# Substitutions in a minibinder against a DUF7226 protein

The starting design was a helical minibinder of 70 residues, with its second and third helices resting against a DUF7226 domain-containing protein from Bacteroidales.

Target sequence: MDSIQVVKEPELPFPQADSFERVINLCELLKQKGFICKDDITQNYDFDHRQTDYYSNAAKYLGLVEVVRENQQIGCILTRNGSRIFNLPIIERQLEFVKLILAHTAFQNTLKLYFDKGNVPTKGEVVEIMKSAKLYNIDSEQTYKRRASTVISWINWILELIE

Starting binder sequence: MRWLYRRYRRLKRRYENSISNPRLRRLFRRLTRRIDRLADRMSDDSFSAMLFLLDLIVDAEDRRRRRRRR

Folding the sequences together gives this model.
Amino acid sequence: MDSIQVVKEPELPFPQADSFERVINLCELLKQKGFICKDDITQNYDFDHRQTDYYSNAAKYLGLVEVVRENQQIGCILTRNGSRIFNLPIIERQLEFVKLILAHTAFQNTLKLYFDKGNVPTKGEVVEIMKSAKLYNIDSEQTYKRRASTVISWINWILELIE
Amino acid sequence: MRWLYRRYRRLKRRYENSISNPRLRRLFRRLTRRIDRLADRMSDDSFSAMLFLLDLIVDAEDRRRRRRRR
């Protein structure tokens, strides 16, 4: 029995970022630029302010990104672990993402349910898994449903690596 | 690596033709094909991650087998 042990759920916003590819793309930009303030992230991705926060928070949740202040601007840098991962060859890097995602109970249990059902869990099923995972600061059913969409999307990203 | 590869080979042999759920069987076979292609080029850590995914499929099949015995 190896070896993706679940971690204690961090006291960070649970991801609301339905495109895992955009989480990766943010980290690639940070690798290239070092520090990018939030306004420049918003401009670079044609996001609104809310989407910039969602994707930076998702990267932070995975431990890939830190939010920092430089010269009175709030922005992002890669963490030490993020920098290490983005220097890996593509196959190892993709498997590191799988490990980071599945280290969180909501995602690992959703993938387990996928395999038990042989099909994608419903949003309702994912919401129930998320409620059991002791997630930080989620109070409304609407927020659970929006973030369940992210859980399903990231699980599908993992499955597409196999297929 | 040698212990991990032997464990992988044992698991593949035991399950590749005996998974009852067709979708899980297809995923298992795709994953083993990918491992076979990449085994010489993977670190131990990367190999362990792929084996974890394979173990999840196996565990689901084992739970399914236990439920059918009731």
């Amino acid at each position: 029995m190896d070896s993706i042990q679940v971690v204690k759920e961090p006291e960070l916003p649970f991801p609301q970022a339905d495109s895992f590819e955009r989480v990766i793309n943010l980290c690639e930009l940070l690798k290239q630029k070092g520090f990018i303030c939030k306004d420049d992230i918003t401009q670079n991705y044609d996001f609104d302010h809310r989407q910039t926060d969602y994707y930076s928070n998702a990267a932070k949740y995975l431990g890939l990104v830190e939010v920092v202040r430089e010269n009175q601007q709030i922005g992002c840098i890669l963490t030490r672990n993020g920098s290490r991962i983005f220097n890996l060859p593509i196959i190892e890097r993709q498997l590191e993402f799988v490990k980071l995602i599945l280290a969180h109970t909501a995602f690992q249990n959703t993938l387990k349910l996928y395999f038990d059902k042989g099909n994608v869990p419903t949003k309702g099923e994912v919401v129930e898994i998320m409620k059991s995972a002791k997630l930080y600061n989620i109070d409304s059913e609407q927020t659970y449903k929006r973030r369940a969409s992210t859980v399903i999307s990231w699980i599908n990203w993992i499955l597409e690596l196999i297929e | 690596m040698r212990w991990l590869y032997r464990r992988y080979r044992r698991l593949k042999r035991r399950y590749e033709n005996s998974i009852s759920n067709p979708r899980l069987r297809r995923l298992f076979r795709r994953l083993t094909r990918r491992i076979d292609r990449l085994a010489d080029r993977m670190s131990d850590d990367s190999f362990s991650a792929m084996l974890f995914l394979l173990d999840l499929i196996v565990d689901a099949e084992d739970r399914r087998r236990r439920r059918r015995r009731r």

Binder helix 3 laid A49, M50, F52, L53 and L56 along a largely nonpolar strip that included target L95, V98, L102 and L111. Binder L24, L27, L56, I57 and A60 gathered around target F115, while binder arginines made polar contacts nearby. All structures and effects on binding described here came from computation, not experiment.

## 1. S46A and L54M

There was reason to expect that S46A with L54M made binding neither stronger nor weaker. In helix 3, serine 46 had grazed target E92 and L95, and the less polar alanine settled against that leucine. Position 54 made no lasting target contact with either side chain. The starting design remained the current lead.

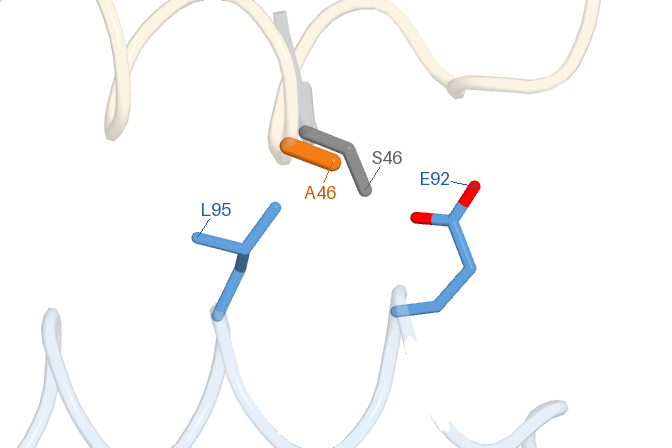
S46A, with the old side chain in gray, the new one in orange, and target E92 and L95 in blue. Each close-up shows one of several predicted models, with close polar atoms joined by dashes; only those that persist from model to model count as bonds in the text.

## 2. L4F and F52R

Modeling suggested that, with L4F and F52R, the binder lost much of its affinity. Binder L4 in helix 1 had no steady target contact, whereas F52 had nestled among target D2, I4, L102 and Q108. The variant could not be placed reliably. A charge in this partly nonpolar pocket was the likelier cause, and neither substitution was kept.

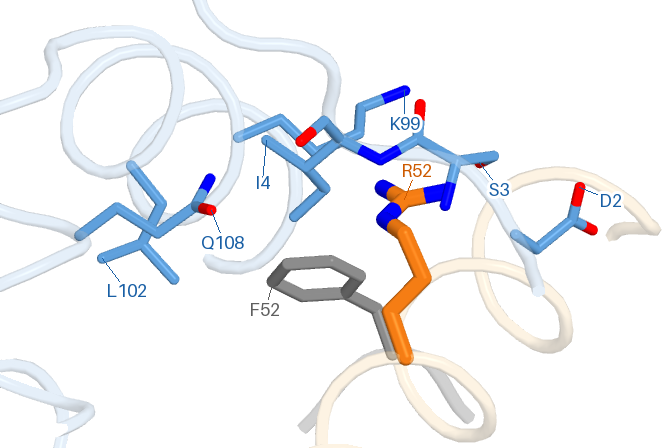
F52R laid onto the earlier design's pose, near target D2, I4, L102 and Q108.

## 3. R34L and A60L

R34L with A60L greatly weakened predicted binding and was discarded. Binder R34 in helix 2 had hydrogen-bonded to the backbone of target L161, and A60 in helix 3 had touched target F115. Leucine cannot make that bond and needs more room than alanine, but no dependable pose emerged to distinguish these explanations.

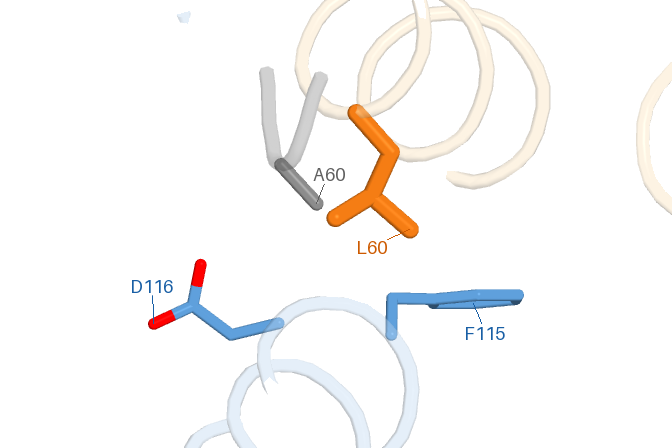
A60L beside target F115 and D116.

## 4. R30V and R63M

Once R30V and R63M were introduced, the modeled interaction weakened sharply. Valine 30 in helix 2 touched target I162 instead of bonding to the E163 backbone. Methionine 63 in helix 3 could not keep the salt bridge to target D116, although binder R67 formed one. Either lost arginine might have mattered, and the current lead kept both.

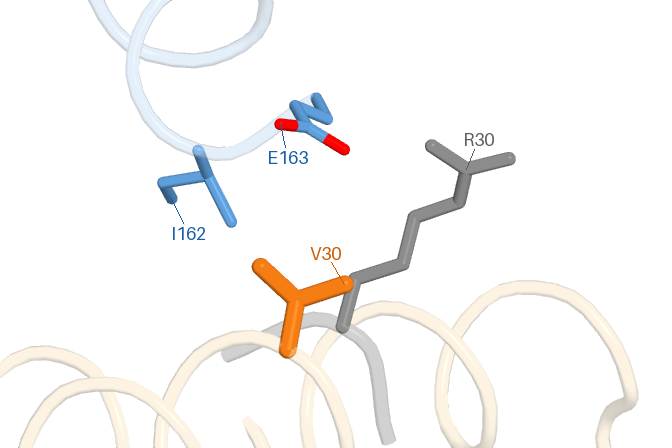
R30V beside target I162 and E163.

## 5. L4I and L27I

There was reason to expect that L4I with L27I made binding stronger. Binder position 4 stayed off the interface. In helix 2, leucine 27 had leaned on target F115, whereas isoleucine lightly brushed target Y114, F115, L159 and I162. Binder R23 gained contact with target Y114 and N119, and binder L24 with target G118, although binder L53 eased away from target V98. Isoleucine's different branching may have seated helix 2 better. This variant became the current lead.

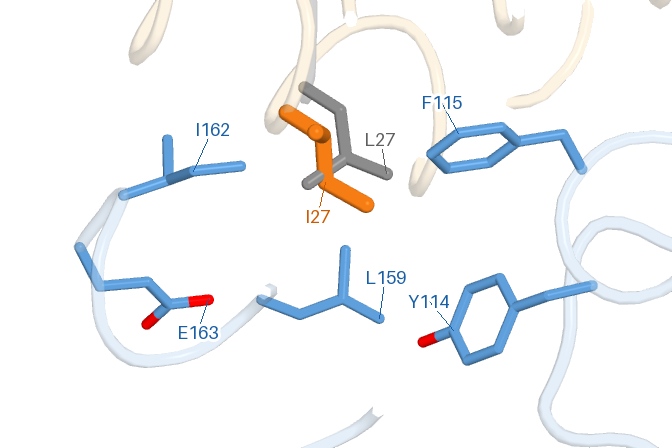
L27I among target Y114, F115, L159 and I162.

## 6. L56A and A60I

Modeling suggested that L56A with A60I cost the binder considerable affinity. Leucine 56 had spanned target L111, K112 and F115, but alanine reached only the phenylalanine. Isoleucine 60 touched target F115 and D116. Lost nonpolar coverage was a plausible cause, though added bulk at 60 could have contributed. The pair was dropped.

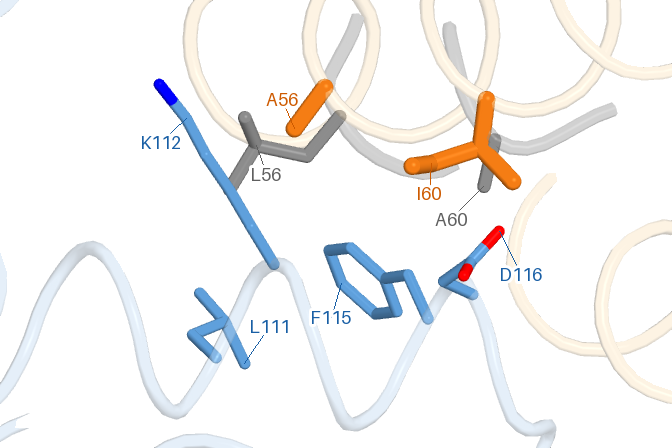
L56A and A60I with target L111, K112, F115 and D116.

## 7. D55A and R64Y

D55A with R64Y left predicted binding essentially unchanged. In helix 3, alanine 55 rested on target M1, which aspartate had only skimmed. Tyrosine 64 gave up the arginine's hydrogen bonds to the backbone of target F115 and D116. Those bonds were perhaps dispensable, or offset by new packing. The current lead stood.

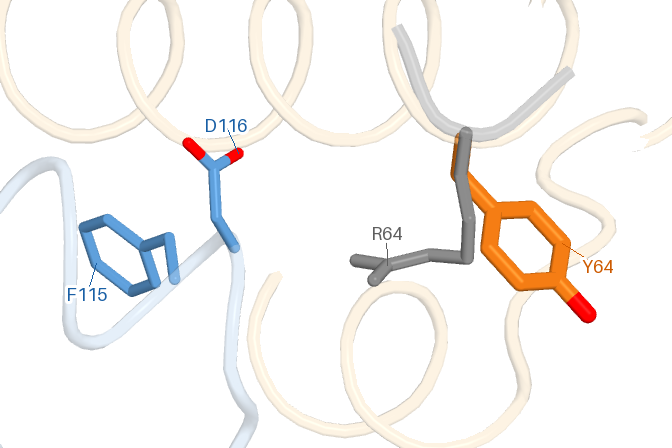
R64Y near target F115 and D116.

## 8. M50K and L56F

Once M50K and L56F were introduced, the computed interaction became far weaker, and the pair was rejected. Binder M50 had covered target L95, and binder L56 had fitted against target L111, K112 and F115. No trustworthy pose was obtained, so a misplaced charge at 50 and crowding at 56 remained conjectures.

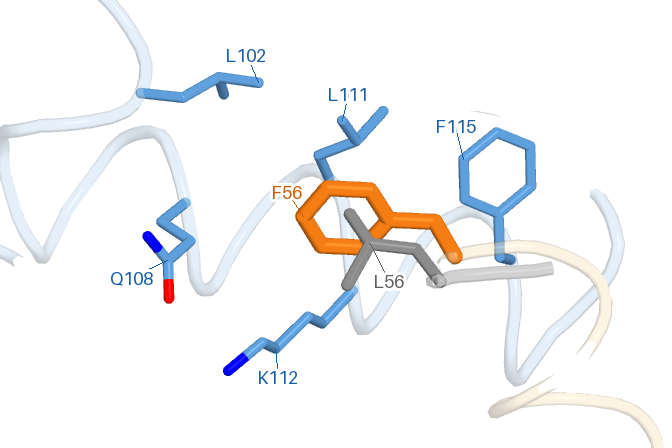
L56F near target L111, K112 and F115.

## 9. L31V and F52H

There was reason to expect much weaker binding from L31V with F52H. Valine 31 in helix 2 preserved the contact with target I162. Histidine 52 lay along target D2, S3 and I4, bonding to the backbone of the last, but lost target L102 and Q108. The smaller, more polar ring apparently filled the pocket less well. Neither substitution was retained.

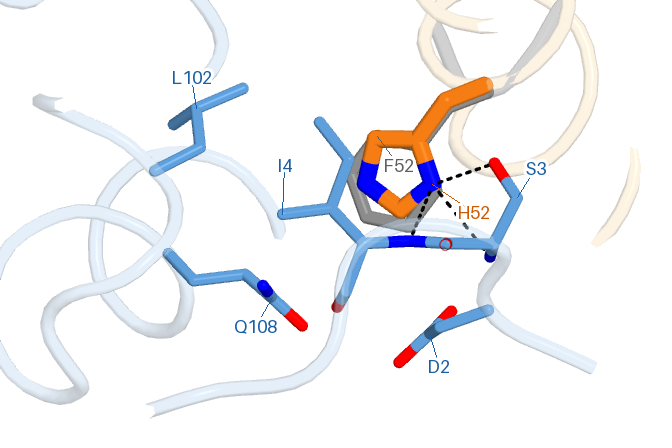
F52H with target D2, S3, I4, L102 and Q108.

## 10. R30H and D45W

Modeling suggested that, with R30H and D45W, the binder retained its affinity. Histidine 30 exchanged the current lead's salt bridge to target E163 for a hydrogen bond to that residue's backbone. In helix 3, aspartate 45 had scarcely met target K99, whereas tryptophan bonded to target E96 and, through its backbone, K99. These bonds brought no net benefit, and the current lead stayed.

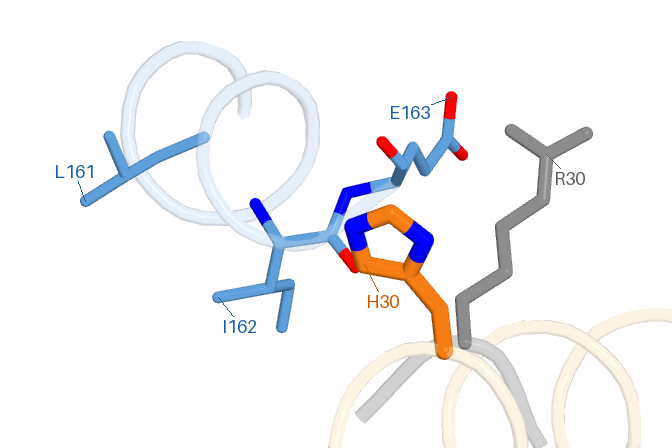
R30H beside target L161, I162 and E163.

## 11. R30Y and F52W

R30Y with F52W weakened predicted binding and was not kept. Tyrosine 30 lost the arginine's hold on target E163. Tryptophan 52 spread over the target's N-terminus but no longer met target L102, and binder L56 lost target L111. The larger ring may have sat less deeply, although its effect was not isolated.

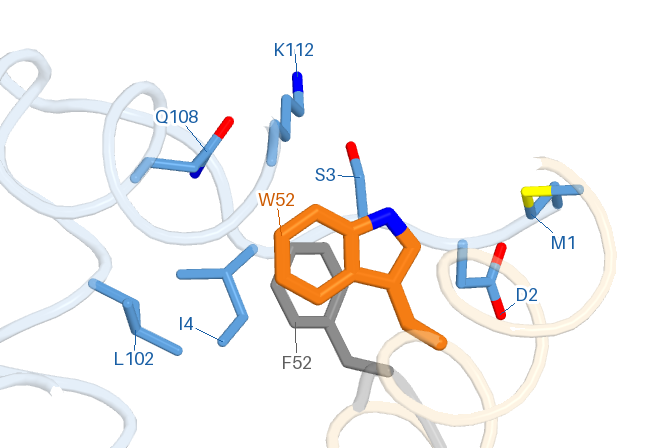
F52W with target M1, D2, S3, I4, L102 and Q108.

## 12. R30Y and S43K

Once R30Y and S43K were introduced, the modeled interaction weakened. Tyrosine 30 touched target I162 and bonded to the L161 backbone, replacing the salt bridge to E163. Binder loop position 43 only grazed target E92, before and after. Tyrosine's presence in both this variant and the previous one suggested that it suited the site poorly. The current lead was unchanged.

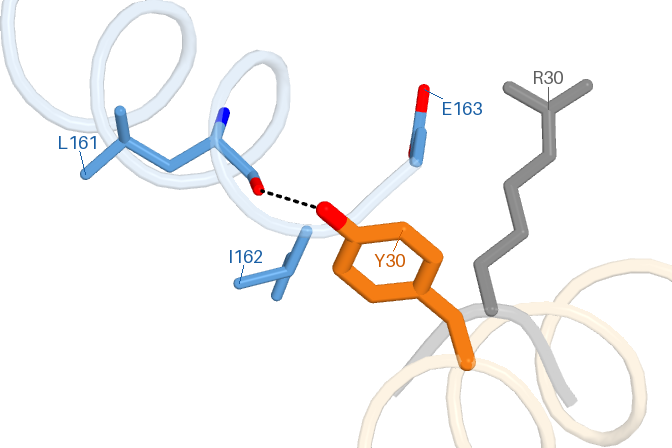
R30Y beside target L161, I162 and E163.

## 13. I27N and I57T

There was reason to expect that I27N with I57T made binding far weaker. Asparagine 27 met target F115 but lacked isoleucine's broad, light contacts, while threonine 57 in helix 3 drew back from the same ring. Both put polar groups beside a hydrophobic surface, probably making burial less favorable. The variant was discarded.

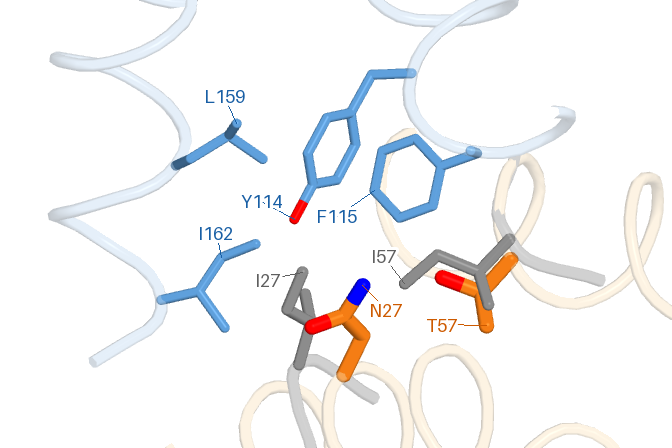
I27N and I57T with target Y114, F115, L159 and I162.

## 14. L38H and R41Q

Modeling suggested that, with L38H and R41Q, the binder gained affinity. Their own contacts from helix 2 did not explain this, since position 38 still rested on target I91 and position 41 still skimmed target E92. Elsewhere, binder R34 gained a hydrogen bond to target Q94 and binder I27 closed on target L159, hinting at a small adjustment of the helix. Both substitutions entered the current lead.

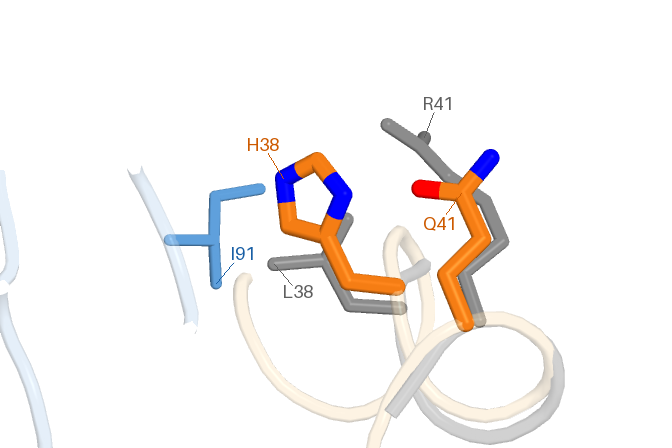
L38H and R41Q near target I91.

## 15. R30Q and L56I

R30Q with L56I greatly weakened predicted binding and was set aside. Glutamine 30 still touched target E163 but lost the salt bridge. Isoleucine 56 kept leucine's partners, target L111, K112 and F115. These contacts hardly explained so large a loss, although branching closer to the backbone might have spoiled the fit at 56.

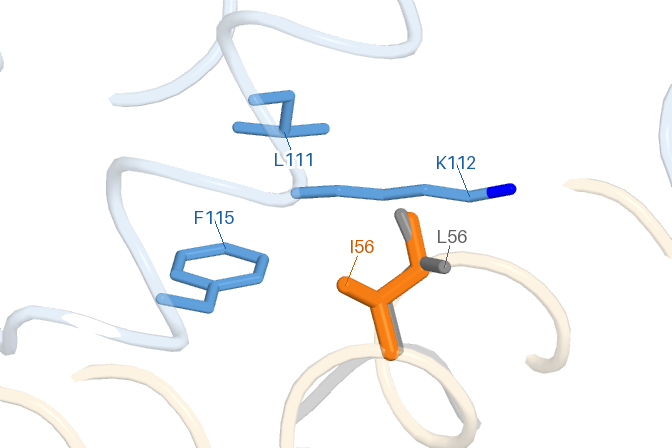
L56I against target L111, K112 and F115.

## 16. R30G and S48N

Once R30G and S48N were introduced, the computed interaction persisted much as before. Glycine 30 lost the salt bridge to target E163, but binder R26 came into contact with that residue. In helix 3, position 48 traded a backbone hydrogen bond to target S3 for packing against target D2. The bridge thus appeared replaceable, casting more suspicion on L56I in the preceding variant. The current lead was retained.

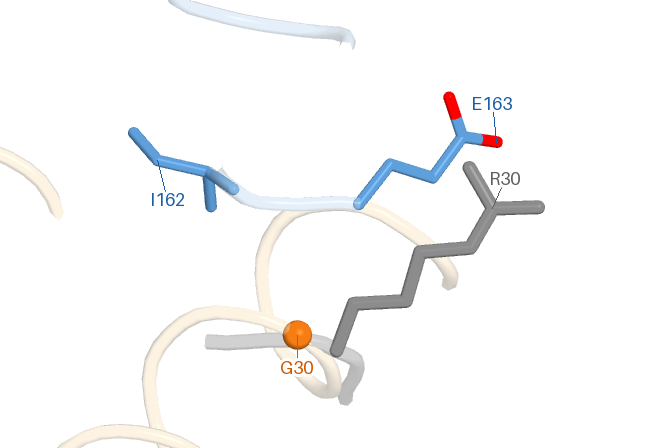
R30G beside target I162 and E163.

## 17. I27L and D45E

There was reason to expect weaker binding from I27L with D45E. Glutamate 45 formed a salt bridge with target K99, which aspartate had barely reached. The restored leucine 27, however, shifted from target L159 to F115, and neighboring binder residues lost packing against target G118 and N119. This echoed variant 5 in reverse, supporting a preference for isoleucine. Neither substitution was kept.

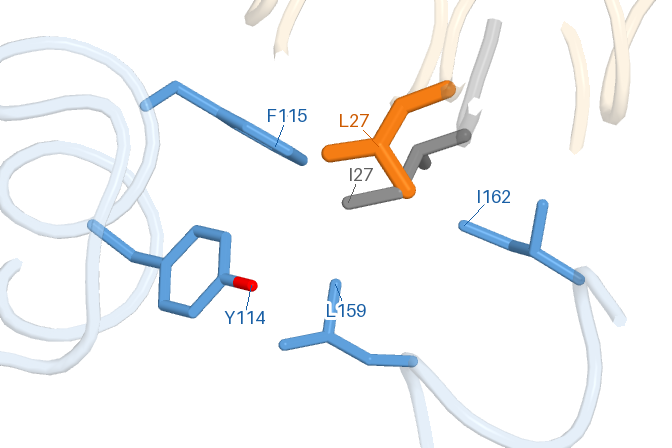
I27L among target Y114, F115, L159 and I162.

## 18. L24F and L53D

Modeling suggested that, with L24F and L53D, the binder suffered a large loss of affinity. Binder L24 had lain against target F115 and G118, and binder L53 had loosely faced target V98, L102, L111 and F115. Burying aspartate there would probably be costly, though the variant's pose was too uncertain to exclude crowding at 24. It was rejected.

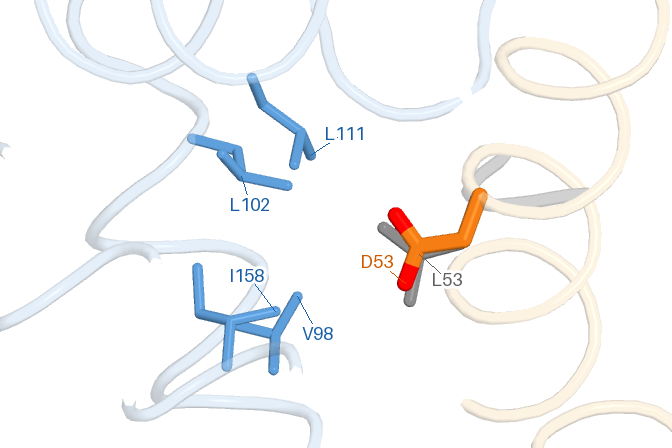
L53D laid onto the earlier design's pose, near target V98, L102, L111 and I158.

## 19. L24V and A49V

L24V with A49V strengthened predicted binding. Alanine 49 had touched only target K99, whereas valine also reached L95 and V98, plausibly filling spare nonpolar space. The smaller valine 24 released target G118 but held F115, while binder I27 gained packing against target Y114 and F115. Either substitution could have helped, and both were carried forward.

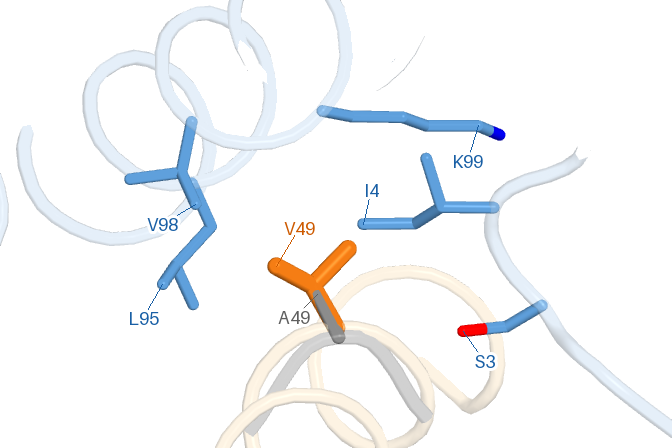
A49V beside target L95, V98 and K99.

## What the predictions favor

Variant 19 was the best design overall, with far stronger predicted binding than the start and a confidently modeled interface. It carried L4I, L24V, L27I, L38H, R41Q and A49V.

Final binder sequence: MRWIYRRYRRLKRRYENSISNPRVRRIFRRLTRRIDRHADQMSDDSFSVMLFLLDLIVDAEDRRRRRRRR

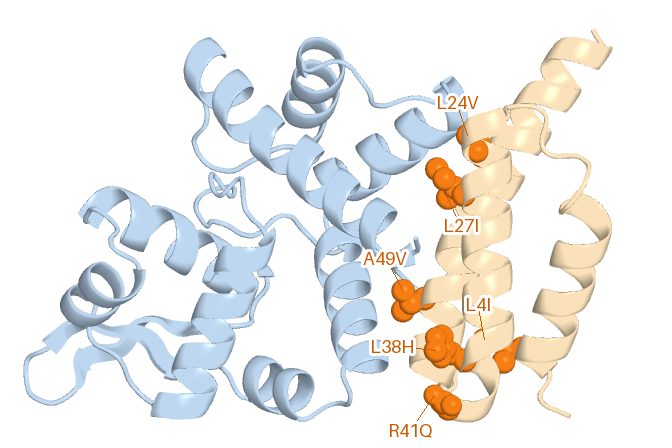
The final complex, with the target in pale blue, the binder in pale orange, and side chains differing from the start as orange spheres.

The predictions favored closely sized nonpolar side chains at the center of the interface. Binder V24, I27, L56, I57 and a small A60 surrounded target F115. Binder V49, M50 and L53 covered target L95 and V98, while phenylalanine at 52 spanned target I4, L102 and Q108. At the edges, the favored design kept arginines at 23, 34, 63 and 64 for backbone hydrogen bonds or pairing with target D116, and carried polar H38 and Q41. Binder position 30 tolerated histidine or glycine in place of arginine, and 64 tolerated tyrosine.

Because substitutions came in pairs, individual preferences remained inferences. The predictions argued against charge at binder positions 50, 52 and 53, polar groups at 27 and 57, other rings at 52, reshaping leucine 56, bulk at 60 and tyrosine at 30. Extra hydrogen bonds or salt bridges at the rim did not reliably improve predicted binding.